# Reading a minibinder interface with an Amphi-Trp domain-containing protein

The target was an Amphi-Trp domain-containing protein: MTHADSGPAGGEDRRDAALDAIPPIERVVSDGRLRITRRFHGLTLEQAVRYLEHLGGERRDERTVEGAGWRARLTTSKAAVGPSYRLTEVTVTWTGEEAVVDPLVRRFQRKAFRAPG

The starting design was a minibinder of 93 residues: SRQERLYKRSYRKIIRLTKELLSITRQARNGEAGFDEIMRKLDRLLRKVDRRIEIIEKNAEKSPRFDRFLNILRNNKRYTKDFKQQYYELFGQ

A model of the two together, with the target as the first chain:
């Protein structure tokens, strides 16, 4: 049976509390509804919102964009990945119809893959 | 001292690991290497980062300077894992 659902709940302890504050990467499907979370590095919150708007979204508040059949919620943080090297990290969680969200996320990933890089 | 040698070696390793991450991501974005080669390089980088984390966790005195190294290495690991996943989703079968 799928044990990914039990691992986070049963194996989560406080040794990774700082990392646990960062939303997990996941893909969960139930009855044609999909929730996808992905993290993007070197991308700012405003760039992410702009990309979602280019894909047909309308910004609802600072951290939420909605389109036909989908919603995206965004969080951001900064992290040092080298002694003098810090990156902005944006985490996007999409929810919506599976047939709508999957291709949308792929198109967003293509935009983000080429951004500032 | 043993701790100072560990610190200096870990600092140099972290710089090299950071440069390696940037190089792999540039190669992937520019199409300079094939899919399997990029995936193998990312996996090798993750192993190197994990090894350095383990070395510091097992041998370093508790101190802010080593805590900073662990934080950087864990962030490098997260970045590398996230990049590997995105790359696979875009270019994998």
């Amino acid at each position: 049976m799928t044990h990914a659902d039990s691992g986070p709940a049963g194996g989560e302890d406080r040794r990774d509390a700082a990392l646990d504050a960062i939303p997990p990467i996941e893909r969960v499907v139930s009855d044609g509804r999909l929730r996808i979370t992905r993290r993007f590095h070197g991308l700012t919150l405003e760039q992410a919102v702009r990309y979602l708007e280019h894909l047909g979204g309308e910004r609802r508040d600072e951290r939420t964009v909605e389109g036909a059949g989908w919603r995206a919620r965004l969080t951001t943080s900064k992290a040092a990945v080298g002694p003098s090297y810090r990156l902005t990290e944006v985490t996007v969680t999409w929810t919506g119809e599976e047939a709508v969200v999957d291709p949308l996320v792929r198109r967003f990933q293509r935009k983000a893959f080429r951004a500032p890089g | 001292s043993r701790q100072e040698r560990l610190y200096k070696r870990s600092y140099r390793k972290i710089i090299r690991l950071t440069k390696e991450l940037l190089s792999i991501t540039r190669q992937a974005r520019n199409g300079e290497a094939g899919f399997d080669e990029i995936m193998r390089k990312l996996d090798r980088l993750l192993r190197k980062v994990d090894r350095r984390i383990e070395i510091i966790e097992k041998n370093a005195e508790k101190s802010p300077r080593f805590d900073r190294f662990l934080n950087i290495l864990r962030n490098n690991k997260r970045y590398t894992k996230d990049f590997k996943q995105q790359y696979y989703e875009l270019f994998g079968q």

All structures and binding effects described here were predicted by computation, and none was measured.

## Along binder helix 3

The first mutant carried E89K, a charge reversal near the end of binder helix 3. The original glutamate formed a salt bridge with target R38 and hydrogen bonds with target Q109 and, through its own backbone, R106.

The edit was predicted to be damaging, and the starting design remained the current lead. The binder shifted on the target, and the lysine lay against target I22 with none of the glutamate's partners. A positive side chain was probably a poor match for a site flanked by arginines.

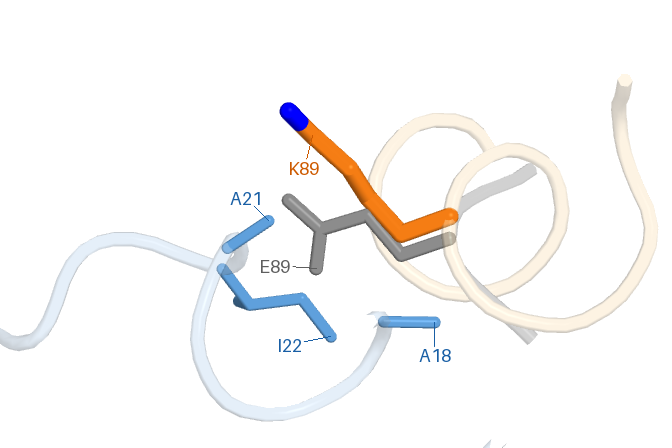
Binder edit E89K near target A18, A21 and I22, with the old binder laid onto the new pose, the old side chain gray, the new one orange and target residues blue. In every panel, a dashed line is a polar contact in that particular model; the text follows the consensus of the predictions, so the two can differ.

Farther up the same helix, I72M replaced an isoleucine that rested against target V81 and G82.

This mutant ranked higher and became the current lead. Methionine kept both contacts and extended them to target A80 and P83, although binder I14 lost its contact with P83 and binder T18 lost its contact with G82. A longer, unbranched side chain can bend along a surface, which may have let it cover this stretch of the target more fully.

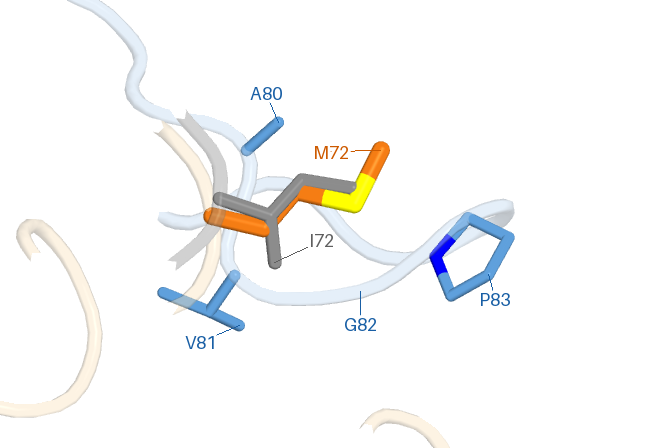
Binder edit I72M beside target A80, V81, G82 and P83.

With M72 in place, E89W exchanged the binder glutamate for a large aromatic residue. In the current lead, that glutamate paired with target R38 and hydrogen-bonded to target Q109.

The change was computed to be unfavorable and was dropped. In an altered pose, tryptophan lay against target A18, L19 and I22 and hydrogen-bonded to the backbone of target R15, while binder D82 stopped packing against target R39. The bulky, neutral ring apparently suited the original polar site poorly, and its contacts elsewhere did not compensate.

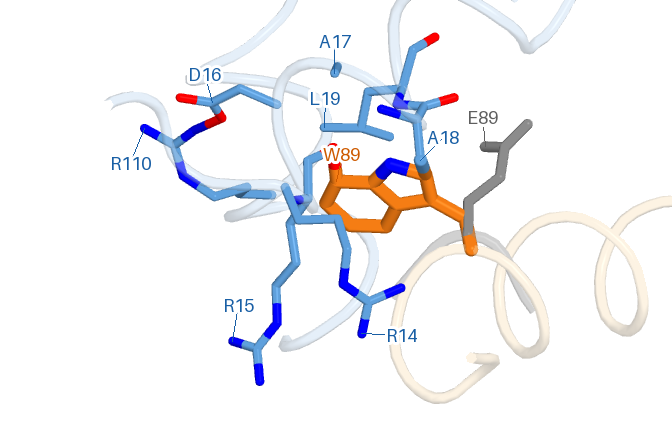
Binder edit E89W with target R15, A18, L19 and R110 among the residues drawn, and the old binder laid onto the new pose.

The edit R78A cut a helix 3 arginine back to a methyl group. Binder R78 had formed a salt bridge with the target's own E89 and leaned against target R39, despite their shared positive charge.

The alanine mutant ranked lower, so arginine stayed. A78 made no lasting contact with the target, and the binder changed position. The salt bridge and the packing of the long side chain were likely worth more than any relief from repulsion.

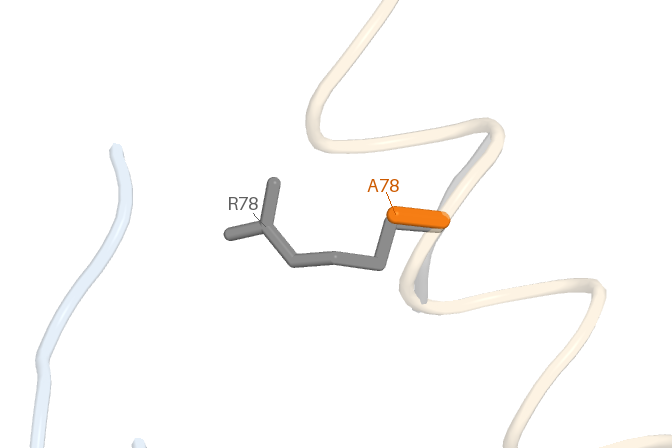
Binder edit R78A, with the old binder laid onto the new pose and no target residue near enough to draw.

In M72V, a short, branched side chain replaced the binder methionine that spanned target A80 through P83.

Valine was predicted to be damaging, and the current lead kept M72. The new residue reached only target V81 and G82, as isoleucine had. Binder I14, T18 and N75 gained packing against target P83, G82 and V81, respectively, without making up the difference. Both branched residues thus fell behind methionine, suggesting that reach and flexibility mattered here beyond hydrophobicity alone.

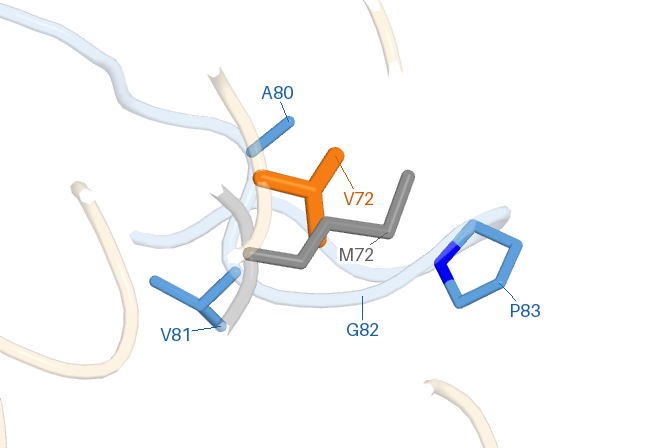
Binder edit M72V alongside the target segment from A80 to P83.

The next mutant, D82T, removed a charge from the middle of the helix 3 contact surface. Binder D82 sat against target R39 and H41, forming a salt bridge with the arginine and a hydrogen bond with the histidine.

The edit was predicted to be tolerated, but brought no gain and was not kept. Threonine touched both residues without either polar interaction, and binder R29 gained a backbone hydrogen bond to target R114. A compact side chain may have been sufficient here, or the new bond may have offset the losses.

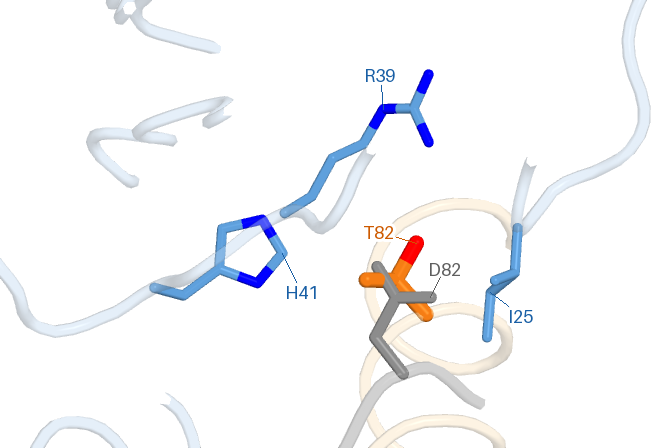
Binder edit D82T with target I25, R39 and H41.

With E89D, the binder kept its negative charge but lost a methylene group from the side chain that reached target R38 and Q109.

This mutant ranked about level with the current lead, which retained glutamate. Aspartate only grazed target R106 and Q109, and the salt bridge and hydrogen bond were gone. Taken with the lysine and tryptophan results, this suggested that a modestly sized acidic residue near the target's arginines mattered more than those exact bonds.

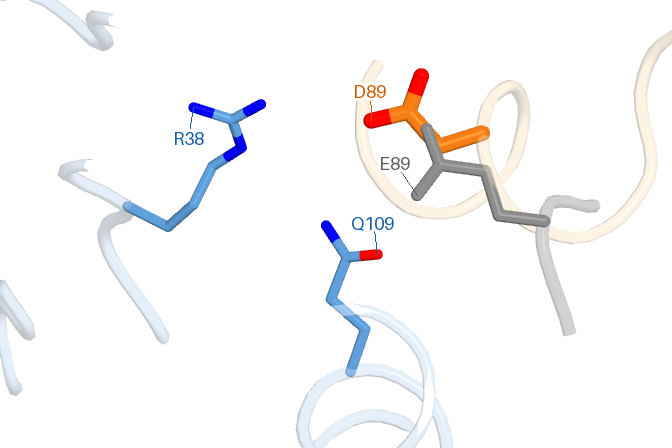
Binder edit E89D near target R38 and Q109.

## Binder helix 1 and its surroundings

On helix 1, K19E reversed the charge of a binder lysine that had no persistent contact with the target.

The effect was computed to be neutral, and the edit was left behind. Glutamate found no steady partner either. Unlike binder position 89, this site seemed too far removed from the target for the sign of its charge to matter.

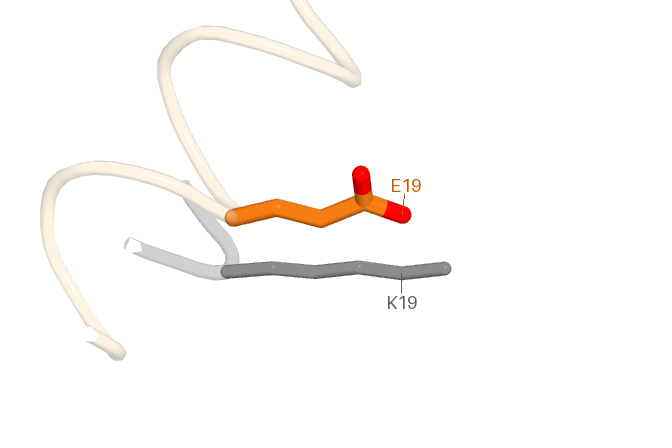
Binder edit K19E, with no target residue close enough to be shown.

One helical turn away, L22F put an aromatic ring in place of the binder leucine that rested on target Y85.

Phenylalanine was predicted to be tolerated, with no advantage that would displace leucine. It maintained the Y85 contact and also reached target L87. Either hydrophobic side chain apparently covered this patch adequately, so touching an additional residue did not by itself improve the design.

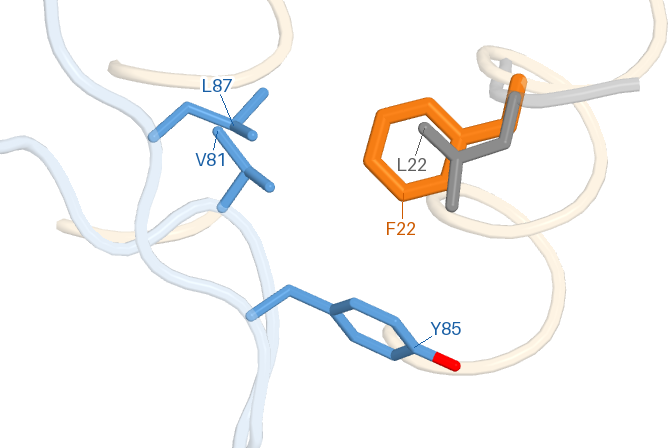
Binder edit L22F beside target V81, Y85 and L87.

## Around the binder's aromatic residues

Back on helix 3, F83I replaced a binder phenylalanine that lay against target F113.

The ranking was essentially unchanged, and F83 stayed in the current lead. Isoleucine had no stable target contact, and the pose moved. The contacts did not explain why this cost so little, although other binder residues around F113, including Y87, L90 and F91, may have made one ring dispensable.

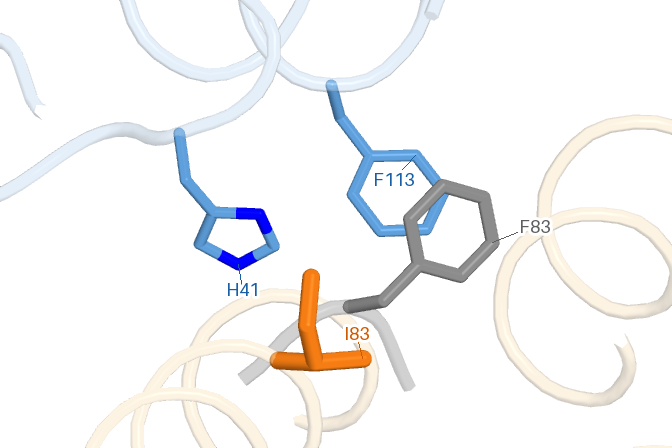
Binder edit F83I with target H41 and F113.

The Y79V mutant placed a small aliphatic residue where a helix 3 tyrosine had contacted target H41 and L87.

This edit was predicted to be advantageous and joined M72 in the current lead. Valine touched the same two target residues, so a change of partners could not account for the gain. Perhaps the smaller side chain fitted more comfortably between the helix and the target's strands, with no ring or hydroxyl group to accommodate.

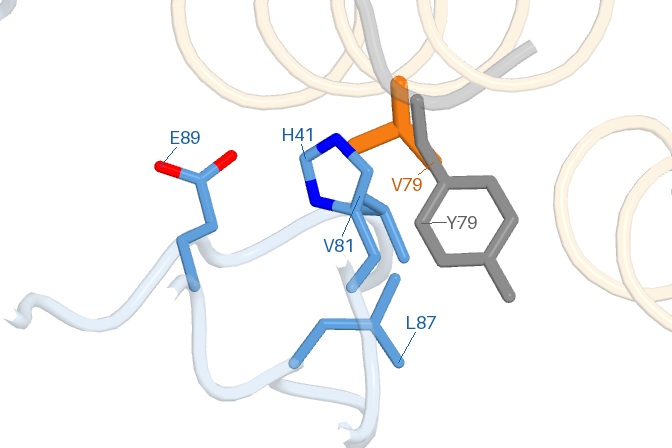
Binder edit Y79V among target H41, V81, L87 and E89.

The same substitution on helix 1, Y11V, removed a binder ring that sat against target P83.

Here the mutant ranked neither appreciably higher nor lower, and tyrosine was retained. Valine made only glancing contact with the proline. Aromatic rings often pack well against proline, but this pairing seemed to add little, possibly because binder I15 and M72 also lay against that loop residue.

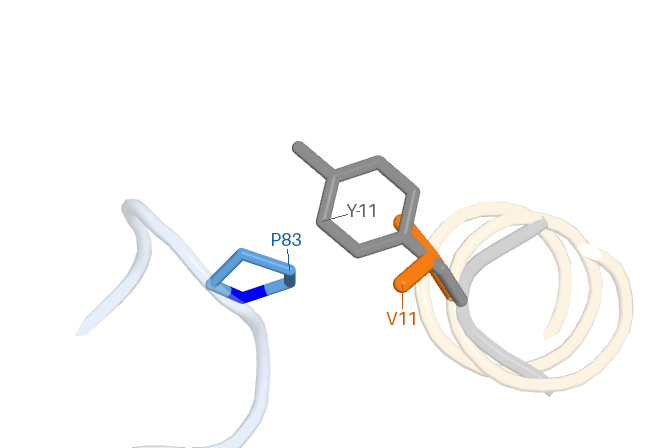
Binder edit Y11V near target P83, with the old binder laid onto the new pose.

## Polar positions on binder helix 3

The edit N71D introduced a negative charge with little change in shape. The original binder asparagine only brushed target A80.

Aspartate was computed to be neutral and was not carried forward. It remained just as marginally in touch with A80. A residue on the rim of an interface can stay largely exposed to water, which probably made the charge easy to accept.

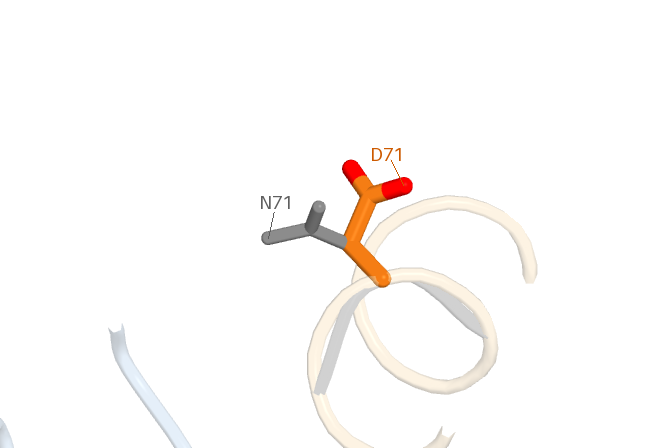
Binder edit N71D, with the old binder superimposed on the new pose and no target residue within drawing range.

In Q86N, the binder side chain kept its amide but became one carbon shorter. Glutamine had hydrogen-bonded to the backbone of target R39 and packed against target F40.

The result was computed to be favorable, and the current lead now carried N86 along with M72 and V79. Asparagine preserved both interactions and added a hydrogen bond to target Q109. Elsewhere, binder Q85 gained contact with target R38, and binder D82 came near the like-charged target E89. Packing was lost between binder M72 and target A80, and between binder R78 and target R39. The shorter amide plausibly helped by linking a target strand to a target helix, though the accompanying adjustments may also have contributed.

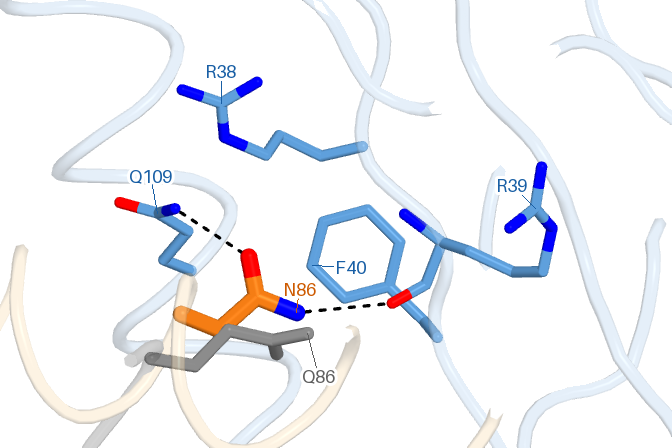
Binder edit Q86N with target R38, R39, F40 and Q109.

The N71S mutant put a smaller polar residue in place of the binder asparagine at the fringe of target A80.

Serine was predicted to be tolerated, leaving the current lead as it was. It too merely skimmed A80. The similar showing of asparagine, aspartate and serine implied that the target asked little of this position.

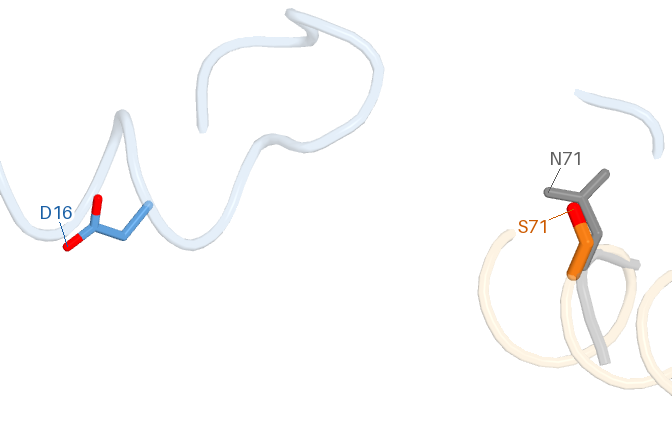
Binder edit N71S with target D16.

The edit D82M introduced a long, nonpolar side chain in place of the binder aspartate. That aspartate packed against target R39 and H41, made a salt bridge and a hydrogen bond with them, respectively, and lay near target E89.

This mutant ranked far lower and was discarded. Methionine contacted target I25, R39 and H41 but made neither polar interaction. Binder N86 lost its hydrogen bond to the target R39 backbone, and binder Q85 lost contact with target R38. Meanwhile, binder M72 regained target A80, and the charge of binder R78 was no longer close to R39. Since threonine had given up the same polar interactions harmlessly in an earlier lead, lost charge alone was an unlikely explanation. More probably, methionine's length and lack of polarity disturbed the neighboring contacts along the strand.

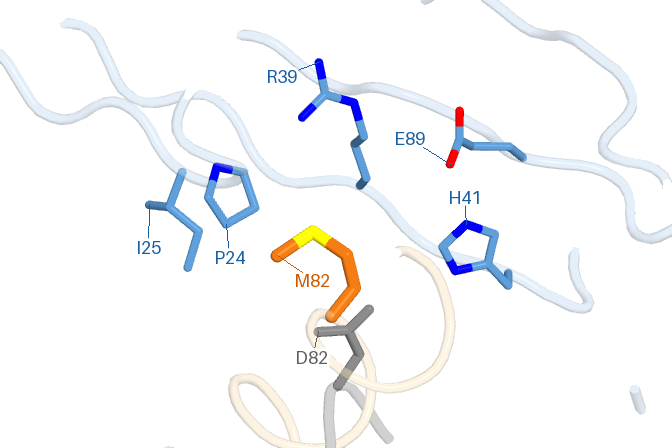
Binder edit D82M surrounded by target P24, I25, R39, H41 and E89.

## The interface as a whole

The best design overall combined I72M, Y79V and Q86N. It ranked far higher than the starting design, and its interface was predicted with confidence.

Its sequence was: SRQERLYKRSYRKIIRLTKELLSITRQARNGEAGFDEIMRKLDRLLRKVDRRIEIIEKNAEKSPRFDRFLNMLRNNKRVTKDFKQNYYELFGQ

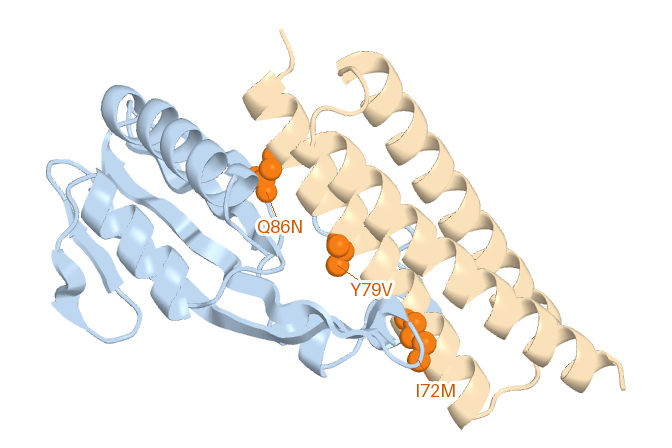
The whole final complex, with the target pale blue, the binder pale orange and the side chains changed by I72M, Y79V and Q86N as orange spheres.

In the models, binder helix 3 carried most of the interface. The predictions favored a long, flexible hydrophobic residue at binder position 72 against target V81 to P83, a compact hydrophobic residue at 79 against target H41 and L87, and a short amide at 86 between the target's R39 backbone and Q109. They also favored keeping arginine at binder position 78 opposite target E89, a small polar residue at 82 beside target R39 and H41, and an acidic residue at 89 near target R38 and R106.

Binder T18 and N75 hydrogen-bonded to the target backbone, and binder Y87, L90 and F91 gathered around target F113, but none of these was varied. Binder positions 11, 19, 22, 71 and 83 accepted the substitutions tried. The predictions argued against lysine or tryptophan at binder position 89, truncation to alanine at 78, a short branched residue at 72 and, most strongly, a long nonpolar side chain such as methionine at 82.